# Minibinder variants against pyrrolidone-carboxylate peptidase

The target is pyrrolidone-carboxylate peptidase from *Halalkalibacterium halodurans*.

Target sequence: MGNIILLTGFQPFLDYSINPTEAIVKELNGRKIGEYEVRGVILPVSFRESGDLLLHHFQTVQPTAVFMLGLAAGRGKITPERVAININSGPEDRDGIAPVDEPIRQGGPAAYFSTLPVRRLIQRLNEEGFPAEMSNSAGTYVCNHVMYRMLDYLHEKGSEQVAAGFVHLPASKELAAQHHSLPSMDLKDLTRAVTLMIEEL

Starting binder sequence: SNEEEKRQAREDAEVVGNIIRLLMKFFELWKEDLKDDKEFKELEEKVKELKKEYEKVKAGGENLDKEKLEDILEDLEDVFERLAEKVKEFRQ

A model of the two together, with the target as the first chain:
Amino acid sequence: MGNIILLTGFQPFLDYSINPTEAIVKELNGRKIGEYEVRGVILPVSFRESGDLLLHHFQTVQPTAVFMLGLAAGRGKITPERVAININSGPEDRDGIAPVDEPIRQGGPAAYFSTLPVRRLIQRLNEEGFPAEMSNSAGTYVCNHVMYRMLDYLHEKGSEQVAAGFVHLPASKELAAQHHSLPSMDLKDLTRAVTLMIEEL
Amino acid sequence: SNEEEKRQAREDAEVVGNIIRLLMKFFELWKEDLKDDKEFKELEEKVKELKKEYEKVKAGGENLDKEKLEDILEDLEDVFERLAEKVKEFRQ
């Protein structure tokens, strides 16, 4: 078998009844893109469960790359995340957990930086007409949590050759139709952009 | 827009501030375990210098020096990589 990319997205959360990352991951699951076979996984919006499930799938699948997607409602560009920080903080998740400035791993490093070729991904997207830029803040909610957990695991296991990182996407037009005034991109365009990023790895 | 760029700069400054705060806690947590490691001490001094530079950037308010903030973040990234390796080596 060739290389496997673990591609993750999230279930709907907060006030949103859909999540475009769920649709994208389901569409791309099982496809061959560039040198990768895609293994798609949908994560719950849960501090307690999301990281454990991500790592369980990583261990089962043994991918050579990990590409985590999340919705950033309100952003108009595709934003690969530069850094994850060792903080859980945010409103109630699916389990009713609302941490306030708590460490993800007690005694762990304060941050981990994406090992995706973030600048190259951004360049490729802009060349193809998709607005993209680097983000320095993934937040402190479940998206940051899973990014930190994945990078921490890879570092602790000495597996840094596995490229891993998180990319925030704007809302799809379907989602924006339910939440007036959100910047959005057509779901097909978002799916194409994710495909391009995987090809560029 | 100019307002969106200012908002982004403030968010970036908050992230850098959080990173520095967490690093200072990290140095305190590992102080006794790594007290004889020369590089650990040098990295702590580097972070103290970066903290001073950050305080100057933050004092600029709406006129944040985004280029300097980016430089600080790049230096913090190097510090993280080296500190993470130190902890890993200590545990072995």

All structures and outcomes here are computed predictions, not measurements.

## Candidate 1

With valine in place of binder Asp12, asparagine in place of Ala84 and arginine in place of Glu85, the target is predicted to be bound far better than by the starting design. Val12 still packs against target Asn136 but loses the hydrogen bond, Asn84 reaches target Pro109, and Arg85 grazes target His155. The three effects cannot be separated. This candidate becomes the reference, on which further mutations are made.

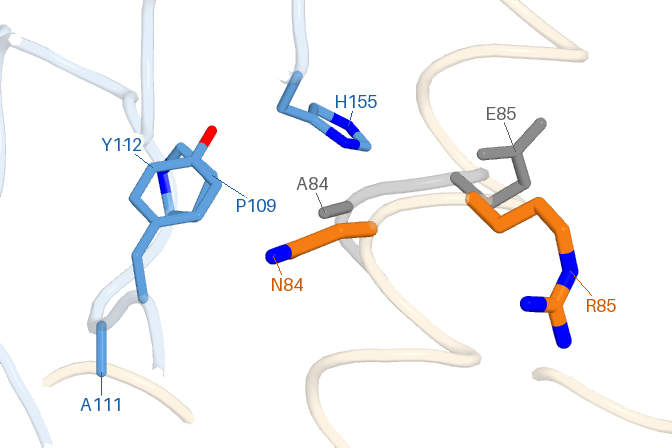
Asn84 and Arg85 (orange) replace alanine and glutamate (gray) near target Pro109 and His155 (blue). Dashes in these pictures mark polar contacts in a single prediction; the text goes by what most predictions agree on, which may be fewer bonds.

## Candidate 2

Glutamate in place of Phe26, arginine in place of Leu29 and aspartate in place of Glu74 increase predicted affinity. Whereas Phe26 rests on target Gly108 and Pro109, Glu26 hydrogen-bonds to the backbone of target Ala110, suggesting that this loop suits a polar partner. Arg29 packs against target Gly107. Asp74 keeps the salt bridge to target Arg82 but not to Arg119. All three mutations enter the reference.

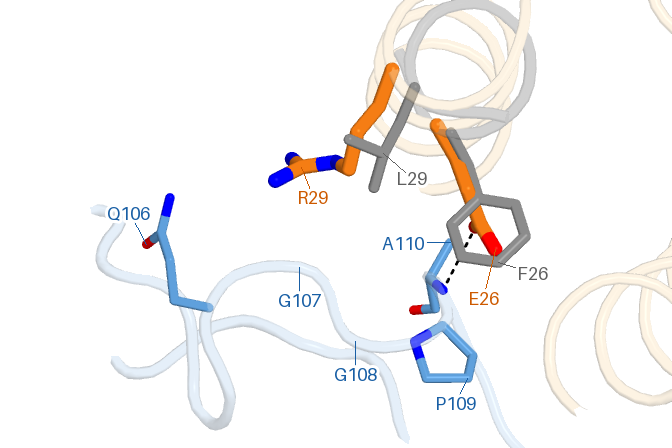
Mutations to Glu26 and Arg29 beside target Gly107, Pro109 and Ala110.

## Candidate 3

With glutamine in place of Glu11, modelled binding comes out far weaker than for the reference. Either side chain only brushes target Ser137, so local contacts do not explain this. Elsewhere, binder Glu26 loses its hydrogen bond. The reference stands.

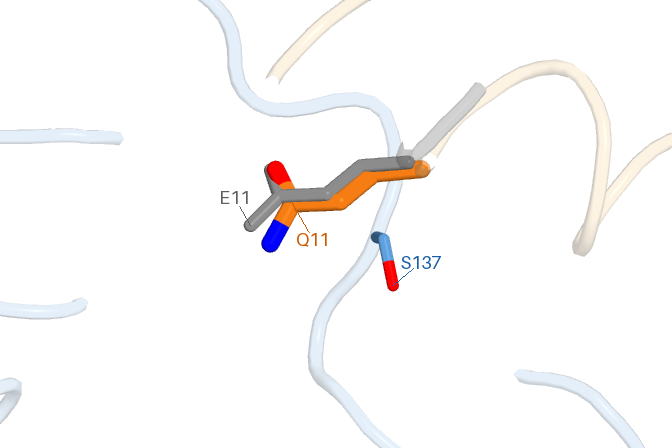
Mutation to Gln11 near target Ser137.

## Candidate 4

The mutant with tyrosine in place of Val12, valine in place of Glu26 and tyrosine in place of Asp74 shows greatly diminished predicted binding. Both tyrosines form hydrogen bonds, but Val26 cannot bond to target Ala110, and Tyr74 has no charge to pair with target Arg82. These losses may outweigh the gains.

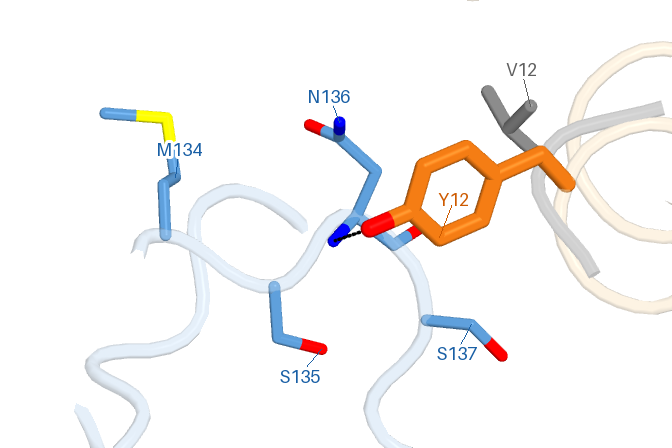
Mutation to Tyr12 near target Asn136 and Ser137.

## Candidate 5

With tyrosine in place of Asn18, the target is expected to be bound far worse. The ring keeps contact with target Ile87, adds Ile85 and hydrogen-bonds to target Asp101. However, binder Glu26 and Phe80 lose their contacts with target Ala110, so the bulk may disturb how the binder sits.

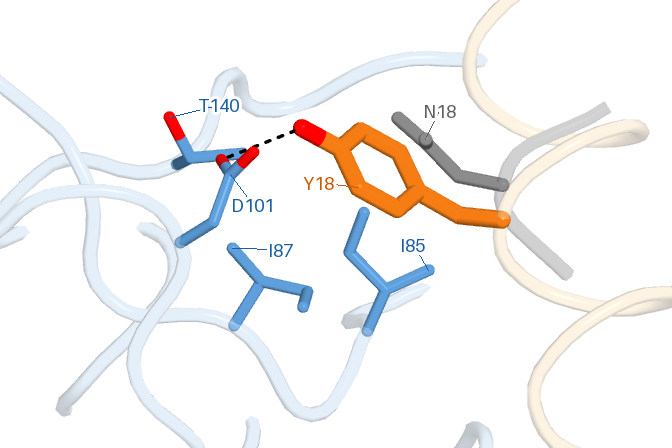
Mutation to Tyr18 among target Ile85, Ile87 and Asp101.

## Candidate 6

Leucine in place of Val15, histidine in place of Glu26 and asparagine in place of Lys88 sharply decrease computed affinity. Leu15 finds hydrophobic partners in target Val83 and Ile85, but His26 lacks the bond to target Ala110. The shorter Asn88 hydrogen-bonds to target His155 without lysine's packing.

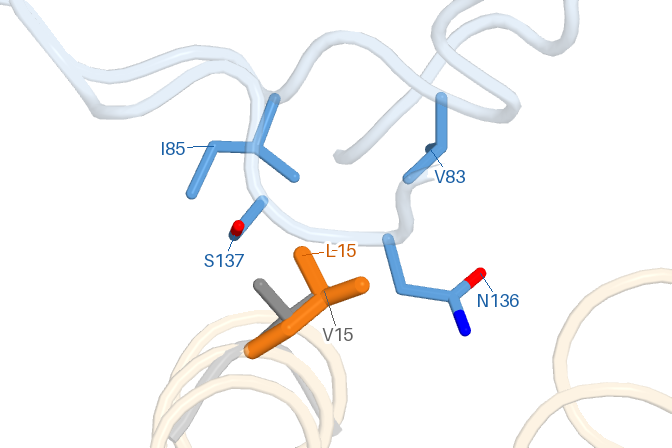
Mutation to Leu15 near target Val83, Ile85 and Asn136.

## Candidate 7

With threonine in place of Val12, asparagine in place of Leu73 and methionine in place of Glu77, predicted binding comes out far weaker. No reliable pose emerges. In the reference, Leu73 and Glu77 both engage target Arg82 and Phe113, so disruption there is plausible.

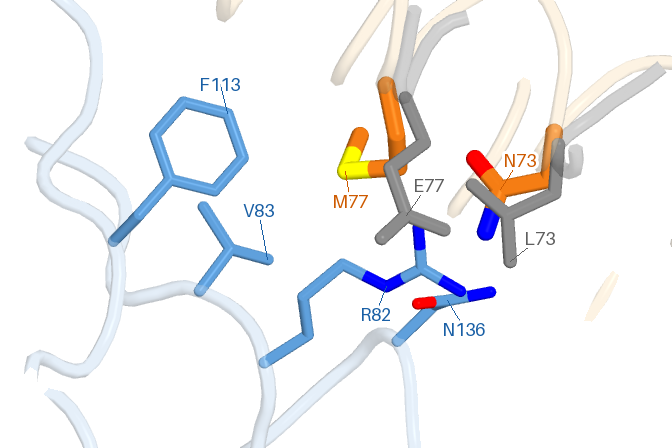
Mutations to Asn73 and Met77 near target Arg82 and Phe113, with the reference superposed on the new pose.

## Candidate 8

For the mutant with glutamate in place of both Arg7 and Gln8, and phenylalanine in place of Asn18, modelled binding is greatly diminished. Glu8 turns a hydrogen bond with target Glu133 into likely repulsion. Phe18 covers target Ile85 and Ile87 but, as with Tyr18, binder Glu26 loses its hydrogen bond.

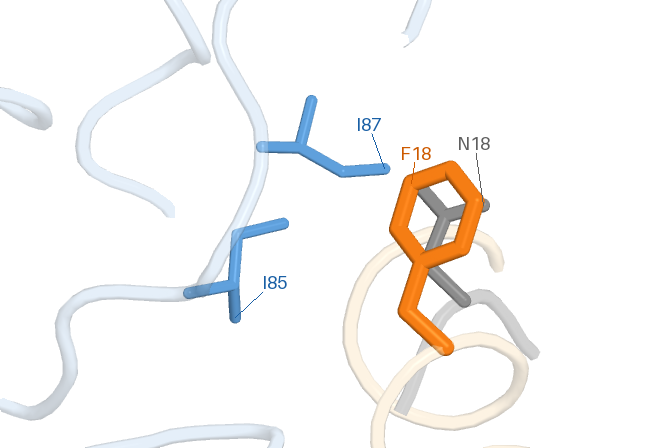
Mutation to Phe18 beside target Ile85 and Ile87.

## Candidate 9

With tyrosine in place of Arg29, tryptophan in place of Leu73 and glutamate in place of Asp74, the target is predicted to be bound far worse. Tyr29 adds contact with target Gln106, Trp73 trades target Asn136 for Val83, and Glu74 makes no lasting contact. The large indole may displace the neighboring salt bridge.

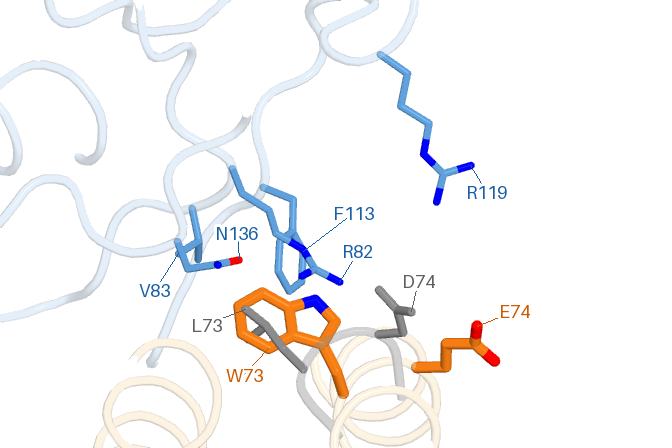
Mutations to Trp73 and Glu74 near target Arg82, Val83 and Phe113.

## Candidate 10

Threonine in place of Arg29 leaves predicted affinity essentially unaltered. The shorter side chain no longer reaches target Gly107, suggesting that this contact matters little. The reference retains arginine.

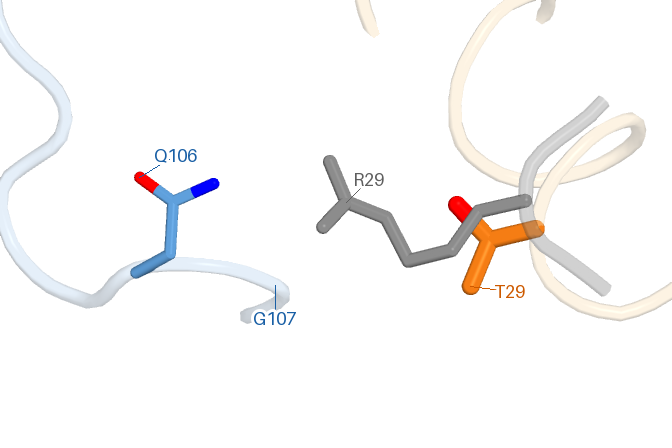
Mutation to Thr29 near target Gln106 and Gly107.

## Candidate 11

With tyrosine in place of both Arg29 and Leu73, and phenylalanine in place of Glu77, computed binding comes out far weaker. The binder cannot be placed with confidence. Rings at 73 and 77 might crowd target Phe113, while target Arg82 is denied an acidic partner.

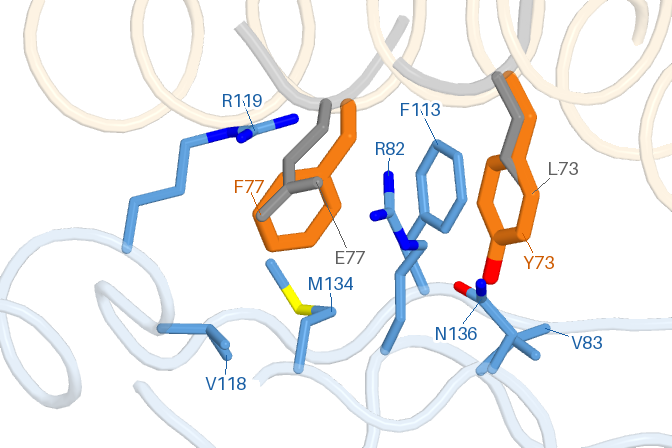
Mutations to Tyr73 and Phe77 near target Arg82 and Phe113, with the reference superposed on the new pose.

## Candidate 12

The mutant with histidine in place of Gln8, aspartate in place of Glu70 and valine in place of Asn84 has much diminished predicted binding. Asp70 still bonds to target Asn136, and Val84 lies against target Pro109 and His155. His8 forfeits the hydrogen bond to target Glu133, one possible cause.

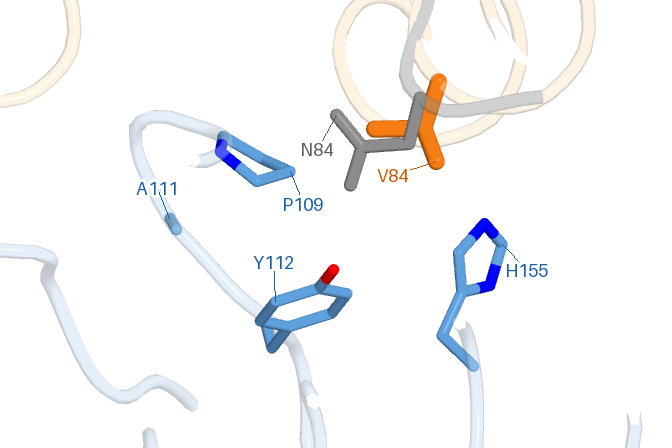
Mutation to Val84 near target Pro109 and His155.

## Candidate 13

With glutamate in place of Gln8, leucine in place of Val12 and isoleucine in place of Val79, the target is expected to be bound far worse. Leu12 maintains packing with target Asn136, and position 79 has no stable partner. Glu8 again faces target Glu133, pointing to charge repulsion.

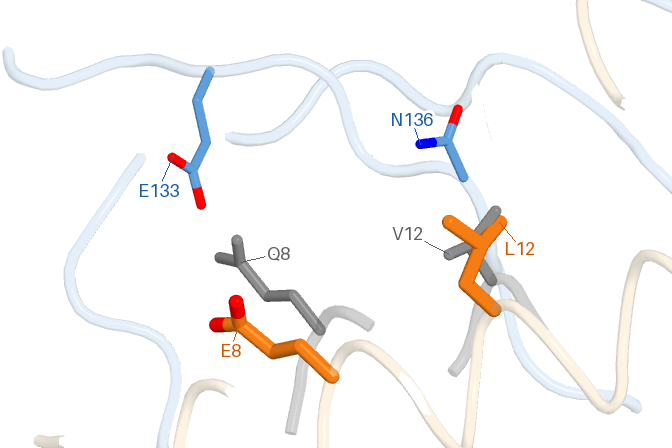
Mutations to Glu8 and Leu12 near target Glu133 and Asn136.

## Candidate 14

Leucine in place of both Val12 and Lys88, with lysine in place of Glu28, decreases modelled affinity. Leu88 rests on target His155 and Glu156 but cannot donate lysine's hydrogen bond to the backbone. Lys28 stays clear of the target. As in the previous Leu12 candidate, binder Glu70 loses its bond to target Asn136.

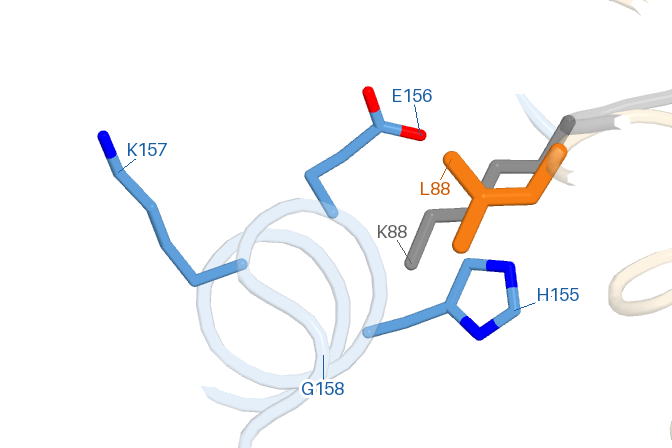
Mutation to Leu88 beside target His155 and Glu156.

## Candidate 15

With histidine in place of Gln8, tyrosine in place of Leu22 and lysine in place of Asp74, predicted binding comes out about equal to the reference. The pose moves: His8 meets target Ser137, and Tyr22 exchanges target Ile87 for Pro109. Lys74 approaches the like-charged target Arg82 and Arg119, perhaps offset by a new salt bridge from binder Glu70 to target Arg82. The reference is unchanged.

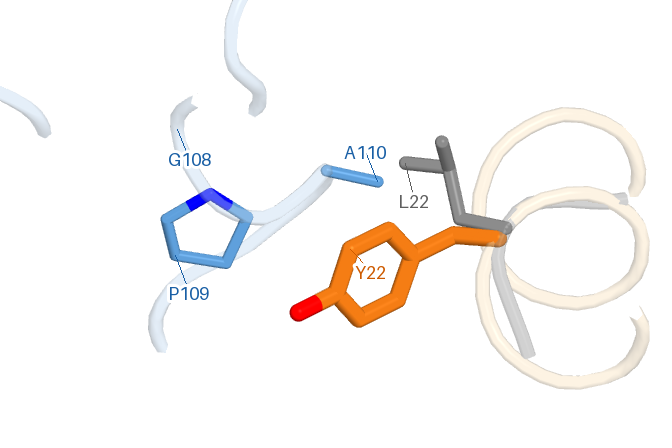
Mutation to Tyr22 near target Pro109 and Ala110, with the reference superposed on the new pose.

## Candidate 16

For the mutant with glutamine in place of Ile19, tyrosine in place of Leu22 and tryptophan in place of Glu77, computed binding is greatly diminished. The binder repositions, with Gln19 and Tyr22 leaving target Ile85 and Ile87. Trp77 packs broadly, which apparently cannot compensate for losing these hydrophobic contacts and the salt bridge to target Arg82.

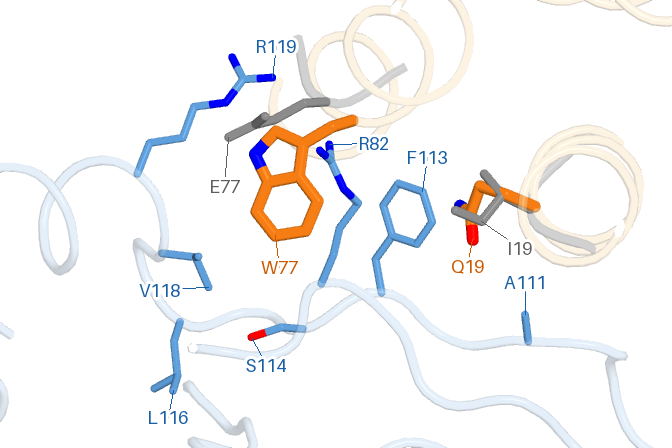
Mutations to Gln19 and Trp77 near target Arg82 and Phe113, with the reference superposed on the new pose.

## Candidate 17

With valine in place of Phe80, the target is predicted to be bound better. Val80 gives up target Ala110 but retains Ala111 and Phe113, while binder Asn18, Leu22 and Glu26 gain packing. The smaller side chain may let the first helix settle closer. This candidate becomes the reference.

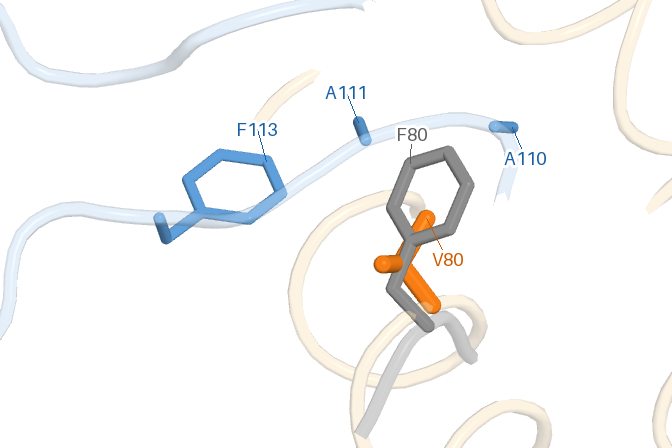
Mutation to Val80 near target Ala110, Ala111 and Phe113.

## Candidate 18

Methionine in place of Glu77 decreases predicted affinity relative to the new reference. Met77 keeps target Phe113 and adds Val83, Ala111 and Tyr112, but the salt bridge to target Arg82 disappears. Charge pairing appears more valuable here than extra hydrophobic contact, and Glu77 is retained.

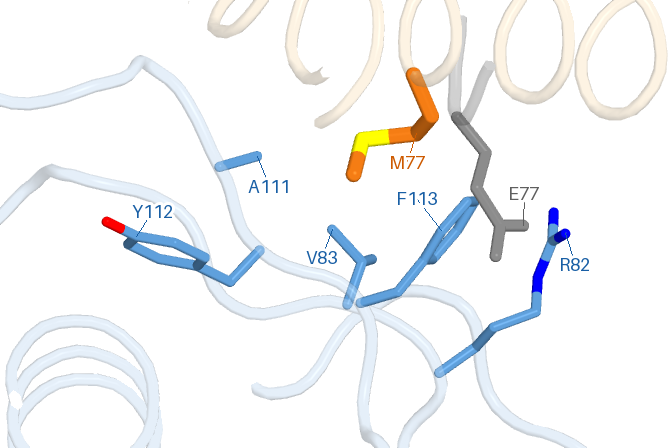
Mutation to Met77 among target Arg82, Val83 and Phe113.

## Final design and target preferences

Candidate 17 is best overall, with a confidently modelled interface and far better predicted binding than the start. It carries the mutations to Val12, Glu26, Arg29, Asp74, Val80, Asn84 and Arg85.

Final binder sequence: SNEEEKRQAREVAEVVGNIIRLLMKEFERWKEDLKDDKEFKELEEKVKELKKEYEKVKAGGENLDKEKLEDILDDLEDVVERLNRKVKEFRQ

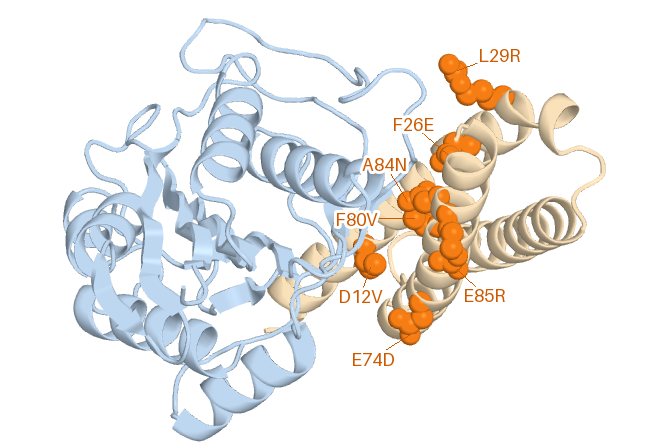
The final complex, with the target pale blue, the binder pale orange and mutated side chains as orange spheres.

The predictions favor a core of moderately sized aliphatic side chains on the binder's first and third helices: Ile19 and Leu22 against target Ile85, Ile87 and Ala110, Leu73 and Val80 against target Phe113, and Val12 against target Asn136. Around this core they favor matched polar groups: Glu77 for target Arg82, Glu26 for the backbone of target Ala110, neutral Gln8 for target Glu133, and Lys88 for target His155. Of these, only positions 77 and 80 are tested singly.

The predictions also favor keeping binder Glu11, while position 29 tolerates a shorter side chain. They disfavor candidates with aromatic residues at binder positions 18, 73 or 77, or glutamate at position 8. Added bulk generally fares poorly when it costs an existing hydrogen bond or salt bridge.